# Redesigning an antibody against a Marivivens SCP2 protein

The target is an SCP2 sterol-binding domain-containing protein from Marivivens.

Target sequence (residues written without a prefix): MTFEDNVAIIRKGTERASLSDTLKFDCGDDGCIVLGPEGVATADAPADCTIRISTDNLSKLLHGKLNPMTGVMMGKLKVSGNPAVAMKLGQLISQSL

Starting antibody Fv (heavy chain H:, light chain L:, each numbered sequentially): VH: QVQLVESGPALVKPTQTLTLTCSFSGFSLDSDDVGLSWIRQPPGKALEWLALIIPEDGKSYSSSLKTRLTISKDTSKSQVVLTMTNMDPVDTATYYCARLISLGGGRIYYLDLWGRGTLVTVSS VL: QPVLTQPPSASGTPGQRVTISCSGSSSDIRYFHISWYQQVPGTAPKLLIYGNNNRPSGVPDRFSGSKSATSASLAISGLQSEDEADYYCAATDFFLSPAVVFGGGTKLTVL

Backbone model:
């Protein structure tokens, strides 16, 4: 799975949602995905919640192949900022898959 | 049949280390959606969560007790072990192990199966 | 990590409907899924409700759960004498250090 594949999944998962908060996936050298009121962007910008995660692990997370609790406990993802934003937007994305 | 059985000493002296074993059967601790947790309950008081272990060997502990707790597993024996150091009379409680299930891509969590518990009394 | 507050006691008479609340602290529980456990005195806790409102197989349909942004409720309709027990709500927080959080418990008396 590529970074661009993850961007497409996130865009589809949020295309009909009204977003008031911002969530960033920080995939390191591959880039950042920011979703919020103005849609989905691939720029490194500030967000209400940031999830630091590799491109491969983000793909697993989006496809339901990585449990978020397991991810945190095993150091595969790290959440900073407001975690309620991650739970809200993650639910929206998983419903579209 | 899915079962969880706690075992360990009924009596421990102050300052000693408590070792409890949870023996499980009817399922494997090898799936991303299963974990095993320890909970205690002092007589007449509320449930208190202690620790969690997952198949990947990730571990989490109660923040107030983390310096005293160690959780480990032996999958070849289908066992999870909890140790708690420096026992005190206030640690007198029934200790339960319970299975944690996750659903909905890790959004829903619950303890679907509990052992019968084992009473540990800490007294001189 | 959320703090879950329950009334220490509740009561009802056979046949009535009783509700037990589980309120979130300043931590927002709207995105957390609540589970409920029944503990008959002298026995281990037993799962009643998971995911706010789902009943596992074997739990009578007179037990039901609901949740709002700041609180959850367990409802018991057609109250029976065997429903006399302690009831706990719980949530799982996994953000900084994963934990299961229990409410303080509610002792239900059937009059």
């Amino acid at each position: 799975m590529t970074f661009e594949d993850n961007v497409a999944i996130i865009r589809k998962g949020t295309e009909r949602a009204s977003l008031s908060d911002t969530l960033k996936f920080d995939c390191g050298d591959d880039g950042c995905i920011v979703l919020g009121p103005e849609g989905v962007a691939t720029a490194d910008a500030p967000a209400d919640c940031t999830i630091r995660i590799s491109t491969d692990n983000l793909s697993k997370l989006l496809h339901g192949k990585l449990n978020p609790m397991t991810g945190v406990m095993m150091g595969k993802l790290k959440v900073s900022g407001n975690p309620a934003v991650a739970m809200k937007l993650g639910q929206l994305i998983s419903q579209s898959l | 049949q899915v079962q969880l059985v706690e075992s360990g000493p009924a009596l421990v002296k102050p300052t000693q280390t408590l070792t409890l074993t949870c023996s499980f059967s009817g399922f494997s601790l090898d799936s991303d959606d299963v974990g095993l947790s320890w909970i205690r309950q002092p007589p007449g008081k509320a449930l208190e969560w202690l620790a969690l272990i997952i198949p990947e060997d990730g571990k989490s502990y109660s923040s107030s007790l983390k310096t005293r707790l160690t959780i480990s597993k032996d999958t070849s024996k289908s066992q999870v072990v909890l140790t708690m150091t420096n026992m005190d009379p206030v640690d007198t409680a029934t200790y339960y192990c319970a299975r944690l299930i996750s659903l909905g891509g890790g959004r829903i969590y619950y303890l679907d199966l509990w052992g019968r518990g084992t009473l540990v009394t800490v007294s001189s | 990590q959320p703090v879950l507050t329950q009334p220490p006691s509740a009561s009802g008479t056979p046949g009535q409907r009783v509700t037990i609340s589980c309120s979130g602290s300043s931590s927002d529980i709207r995105y957390f899924h609540i589970s409920w456990y029944q503990q008959v005195p002298g026995t281990a806790p037993k799962l009643l409700i998971y995911g706010n409102n789902n009943r596992p197989s074997g739990v009578p349909d007179r037990f039901s759960g609901s949740k709002s942004a700041t609180s959850a409720s367990l409802a018991i309709s057609g109250l029976q004498s065997e429903d006399e027990a302690d009831y706990y709500c719980a949530a799982t927080d996994f953000f900084l250090s994963p934990a299961v959080v229990f409410g303080g418990g509610t002792k239900l008396t059937v009059l």

All structures and outcomes here come from comparing computed predictions, and none is measured.

1. H:E56, in CDR-H2, rests against the target's T70 and M74. Would H:E56→I hurt the binder's grip? Yes, it is predicted to weaken binding, so the starting design remains the parent sequence. The candidate cannot be placed reliably on the target, which leaves the cause unclear, but a nearby methionine is evidently no guarantee that a greasier side chain will help.

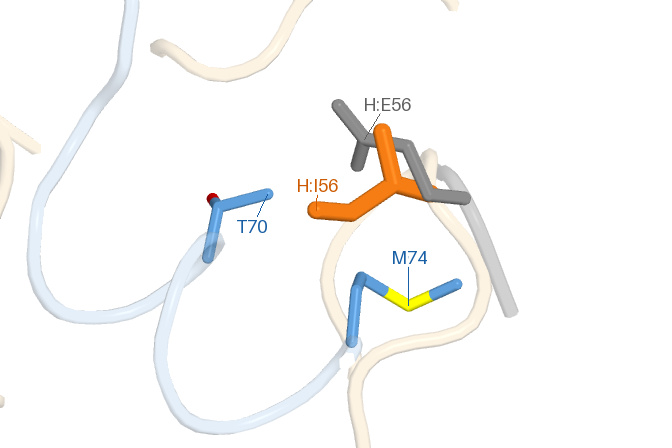
H:E56→I is overlaid on the parent pose beside T70 and M74, with the old side chain gray, the new one orange and target residues blue. The close-ups each come from a single predicted structure, whose polar contacts are dashed; the text goes by what most predictions agree on, which may be fewer bonds.

2. H:L52, in the same loop, lies against M69 and M73. Is binding diminished by H:L52→G? Yes, predicted binding is greatly diminished, and the leucine stays. No dependable pose emerges. Glycine has no side chain, so it probably leaves a gap where the methionines had a hydrophobic partner.

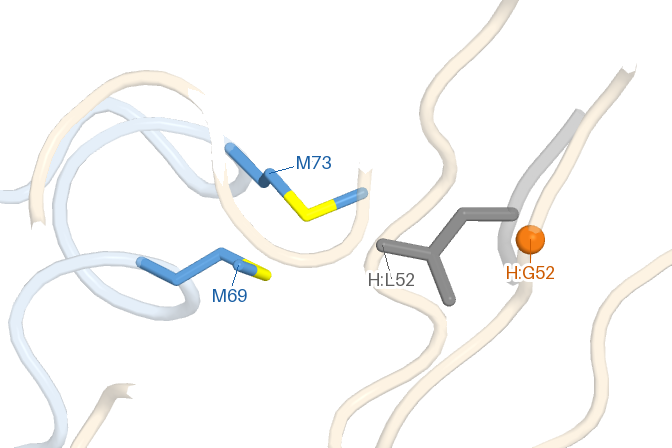
H:L52→G is laid onto the parent pose next to M69 and M73.

3. H:K59, also in CDR-H2, only grazes M73. What is the effect of H:K59→I? Very unfavourable: modelled binding suffers badly, and the replacement is dropped. The complex becomes uncertain, and the lysine's faint contact does not explain so large a loss.

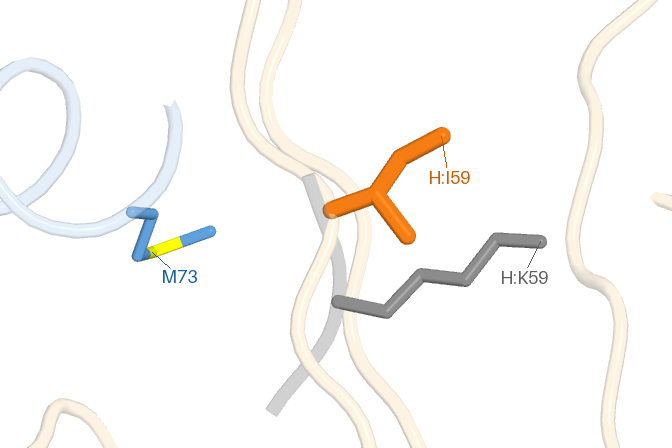
H:K59→I is shown beside M73.

4. L:F32 in CDR-L1 touches M87. In CDR-L3, L:F94 meets P68, M69 and M87, while L:P98 meets M69, V72 and M73. Does binding drop with L:F32→M + L:F94→D + L:P98→L? Yes, it drops steeply in the prediction, and the parent sequence stands. There is no trustworthy pose to inspect. Burying aspartate's charge among nonpolar residues is a plausible cost, though any of the replacements could contribute.

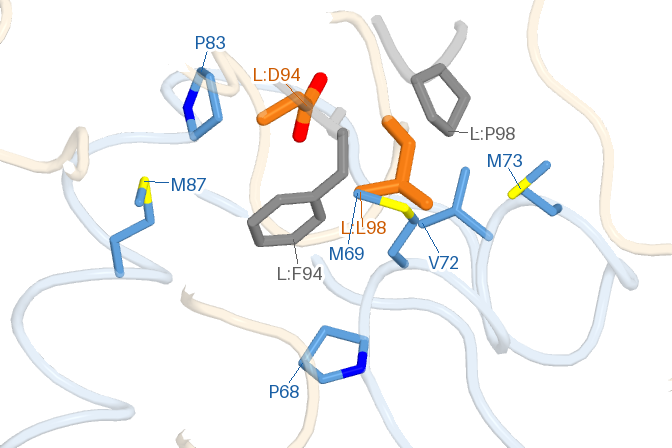
L:F94→D + L:P98→L is overlaid on the parent pose with P68, M69, V72, M73, P83 and M87.

5. H:Y109, in CDR-H3, hydrogen-bonds to N67 and leans on M69, which L:F94 also contacts along with P68 and M87. Will H:Y109→W + L:F94→R let the binder engage more strongly? No, it is expected to engage far less strongly, and neither replacement is kept. The new contacts are unresolved. Tryptophan lacks tyrosine's hydroxyl and arginine brings charge to an oily patch, so either may be responsible.

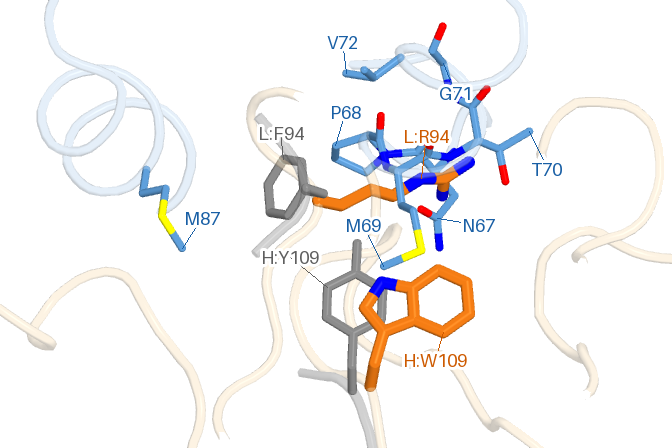
H:Y109→W + L:F94→R is laid onto the parent pose near N67, P68, M69, V72 and M87.

6. H:G106, in CDR-H3, brushes N67 and P68, close to where H:Y109 holds N67 and M69. Would H:G106→Q + H:Y109→K hurt the grip? Yes, the computed grip is much weaker, and the pair is discarded. No convincing arrangement is found. Lysine may be a poor substitute for the aromatic ring, or the loop may need glycine's flexibility.

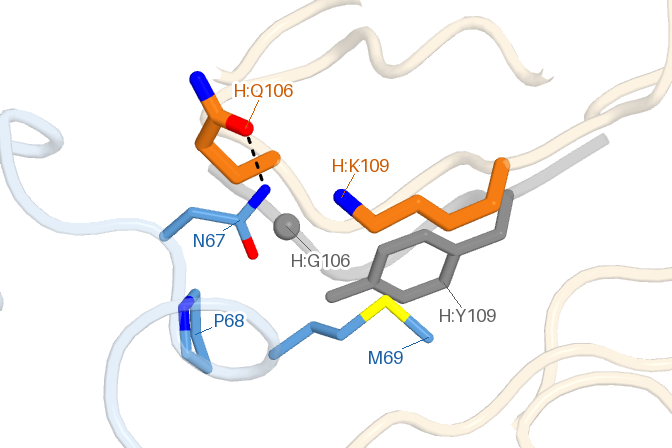
H:G106→Q + H:Y109→K appears with N67, P68 and M69.

7. H:L52 contacts M69 and M73. In CDR-L3, L:F95 sits against V79, P83 and M87, and L:L96 skims V72. Is binding diminished by H:L52→R + L:F95→Y + L:L96→A? Yes, severely so in the model, and the parent sequence is unchanged. The candidate's placement is unreliable. As with glycine earlier, losing the hydrophobic H:L52 could account for this, but the light-chain replacements cannot be judged separately.

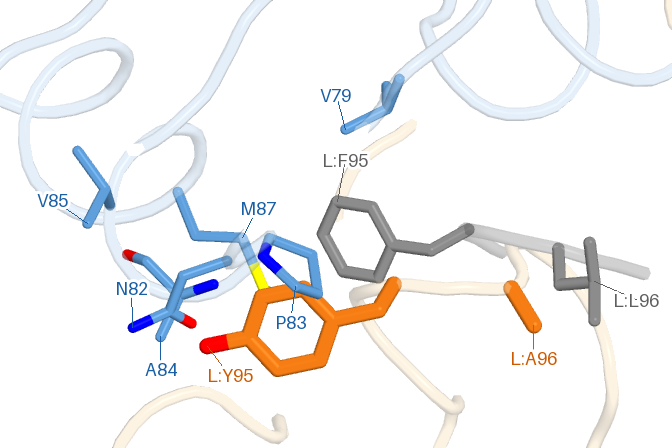
L:F95→Y + L:L96→A is overlaid on the parent pose near V79, P83, A84 and M87.

8. L:N54, in CDR-L2, has no lasting contact with the target, whereas L:F95 touches V79, P83 and M87. What does L:N54→K + L:F95→L do to binding? The effect is very favourable: predicted binding improves greatly, and this candidate becomes the parent sequence. L:L95 retains V79 and M87, and its neighbour L:L96 now settles against P83. The smaller, still hydrophobic leucine may let the loop seat better. L:K54 finds no steady partner, although an indirect contribution remains possible.

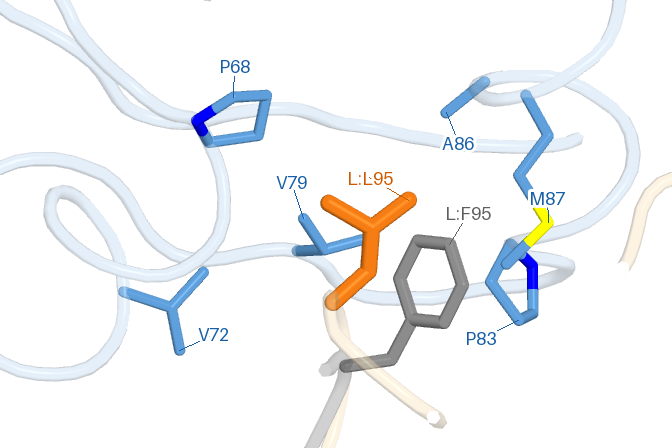
L:F95→L is shown among P68, V72, V79, P83, A86 and M87.

9. H:Y109 still bonds to N67 and rests on M69. Does binding drop with H:Y109→I alone? Yes, computed binding drops sharply, so the tyrosine stays. Isoleucine reaches M69 but cannot make the hydrogen bond. Elsewhere, H:R107 gains M87 and L:Y31 gains N82 and P83, while H:L52 loses M69 and both H:I54 and H:E56 lose M74. This suggests that tyrosine's ring and hydroxyl help align the wider interface.

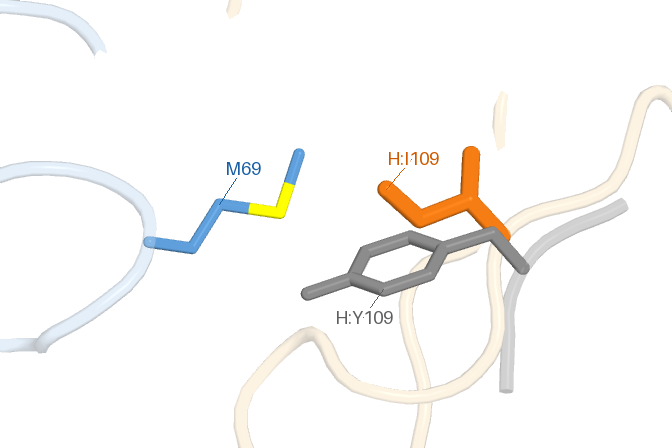
H:Y109→I is shown beside M69, with the parent binder laid onto the new pose.

10. In CDR-H3, H:L100 just reaches M69 and H:G105 just reaches P68, while L:P98 lies against M69, V72 and M73. Will H:L100→K + H:G105→F + L:P98→I strengthen engagement? No, modelled engagement is far weaker, and all three are set aside. L:I98 keeps proline's partners, but neither new heavy-chain residue makes a steady contact. The binder shifts: L:L95 gains P68, but H:L52 loses M69, L:F32 loses M87, and the H:S102 hydrogen bond to N67 breaks. That displacement probably explains the loss, whichever replacement causes it.

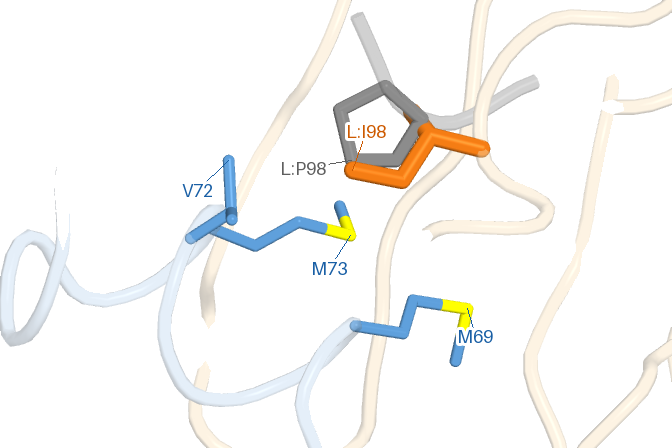
L:P98→I is shown with M69, V72 and M73.

11. H:R107, in CDR-H3, hydrogen-bonds to S94 in the current parent sequence. Would H:R107→W hurt the grip? No, it is predicted to improve it, and the replacement carries forward. Tryptophan gives up that bond and spreads across L61, P68, M87, G90 and I93. H:D32 gains packing and a backbone hydrogen bond with N67, and L:Y31 gains Q91, although H:I54 loses M74 and L:P98 loses V72. The broad ring seems to suit this nonpolar surface better than a charged side chain does.

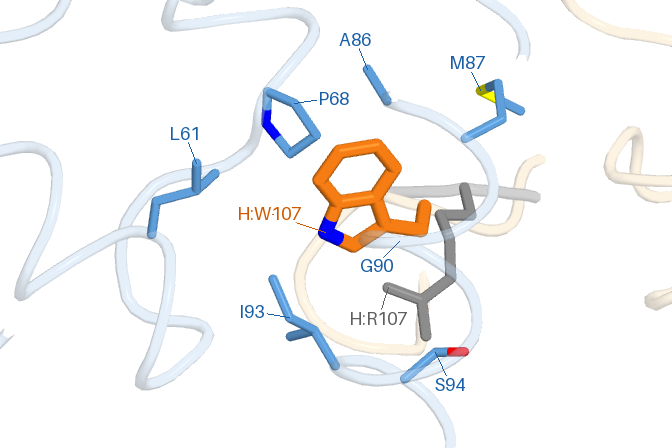
H:R107→W appears among L61, P68, A86, M87, G90, I93 and S94.

12. H:Y110, also in CDR-H3, makes no consistent contact with the target. Is binding diminished by H:Y110→F? No, predicted binding is about the same, and without a gain the parent sequence is retained. Phenylalanine finds no partner either, and L:Y31 loses its packing against Q91. The hydroxyl at this position appears to matter little.

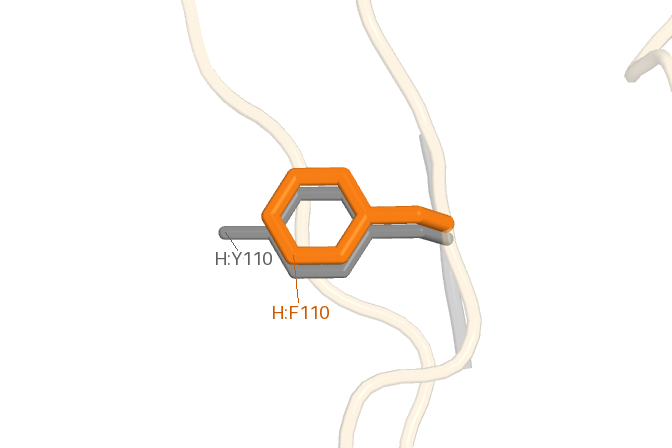
H:Y110→F is shown with no target residue close enough to draw.

13. H:G35 in CDR-H1, and L:R30 and L:H33 in CDR-L1, all lack steady target contacts. How does H:G35→S + L:R30→E + L:H33→Y affect binding? Favourably: computed binding improves, and all three enter the parent sequence. L:Y33 lies against Q91 and hydrogen-bonds to S94, while H:S35 grazes M69 and L:E30 grazes Q91. H:I54 also recovers M74, and L:Y31 picks up A84. Tyrosine's reach to the polar residues of this helix is the most visible explanation, though it is not tested alone.

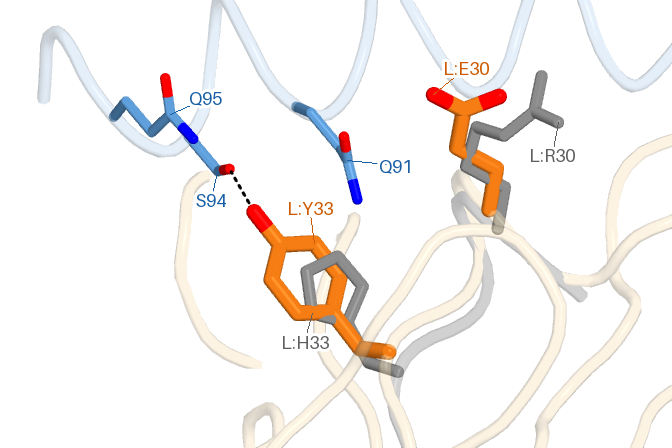
L:R30→E + L:H33→Y is shown beside Q91, S94 and Q95.

14. H:E56 contacts T70 and M74, and H:G105 lightly brushes G64, L66, N67, P68 and L97. L:Y31, in CDR-L1, lies along A84, M87, K88 and Q91, with a backbone hydrogen bond to Q91. Does binding drop with H:E56→D + H:G105→R + L:Y31→W? Yes, it is predicted to drop, and none is adopted. The shorter H:D56 keeps only M74, and L:W31 preserves the packing but loses the bond. H:R105 reaches G64, I93 and L97, and L:P98 regains V72, but H:W107 loses L61. The added contacts apparently fail to repay those given up.

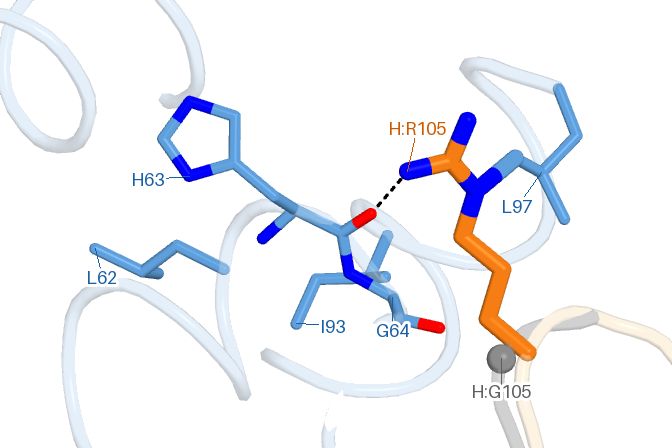
H:G105→R appears with L62, H63, G64, I93 and L97.

15. H:G106 skims N67 and P68, L:Y31 covers A84, M87, K88 and Q91, and L:Y33 holds Q91 and S94. Will H:G106→D + L:Y31→K + L:Y33→Q let the binder engage more strongly? No, less strongly in the model, so the parent sequence stands. L:K31 rests only on P83, and L:Q33 scarcely reaches M87 and Q91. Backbone hydrogen bonds now link H:D106 to Q91 and H:G105 to S94, while H:L100 gains M69 and H:W107 gains Q91. However, H:W107 loses I93, L:F32 loses M87 and L:L95 loses A86. Removing both aromatic rings from this face probably outweighs the new bonds.

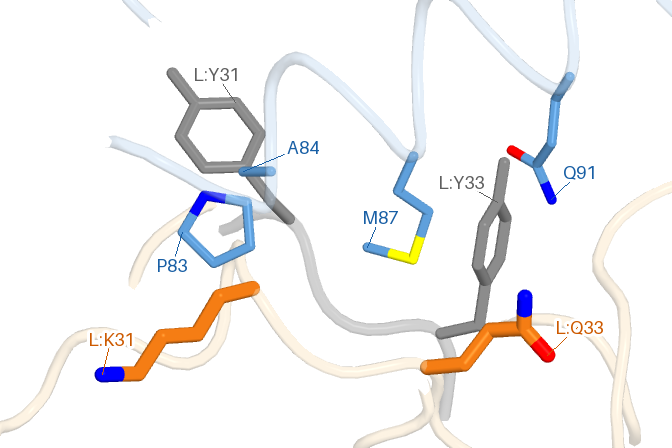
L:Y31→K + L:Y33→Q is shown with P83, A84, M87 and Q91, with the parent binder laid onto the new pose.

The best design is candidate 13, which is predicted to bind far better than the start and has a confidently modelled interface. It carries H:G35→S + H:R107→W + L:R30→E + L:H33→Y + L:N54→K + L:F95→L.

Final sequence: VH: QVQLVESGPALVKPTQTLTLTCSFSGFSLDSDDVSLSWIRQPPGKALEWLALIIPEDGKSYSSSLKTRLTISKDTSKSQVVLTMTNMDPVDTATYYCARLISLGGGWIYYLDLWGRGTLVTVSS VL: QPVLTQPPSASGTPGQRVTISCSGSSSDIEYFYISWYQQVPGTAPKLLIYGNNKRPSGVPDRFSGSKSATSASLAISGLQSEDEADYYCAATDFLLSPAVVFGGGTKLTVL

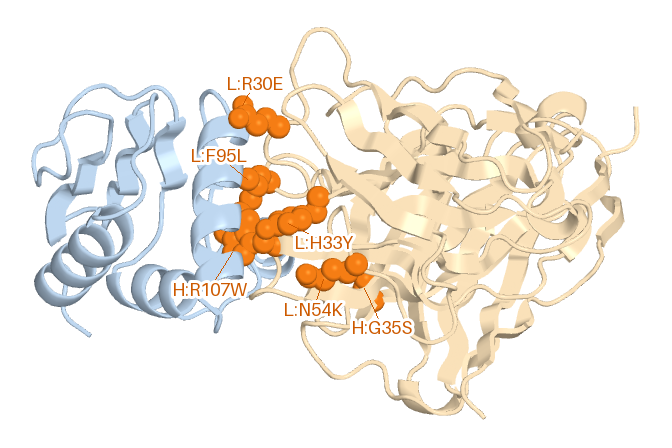
The whole final complex shows the target in pale blue and the binder in pale orange, with side chains that differ from the start as orange spheres.

For this target, the predictions favour hydrophobic cover over a methionine-rich surface. H:L52, H:I54 and L:P98 share the patch formed by M69, M73 and M74. The aromatic L:F32 and L:F94 gather around M87 with a leucine at L:95, and a large ring at H:107 extends the cover to L61 and I93.

They also favour well-placed hydrogen bonds around that surface. H:D32, H:S102 and H:Y109 hold N67, while tyrosines at L:31 and L:33 combine packing with bonds to Q91 and S94, respectively.

Single replacements argue against stripping the side chain from H:L52, or putting isoleucine in place of H:E56, H:K59 or H:Y109. Combined replacements suggest, less certainly, avoiding charge at H:52, H:100 and L:94, bulk at H:G105 and H:G106, and the loss of the CDR-L1 tyrosines.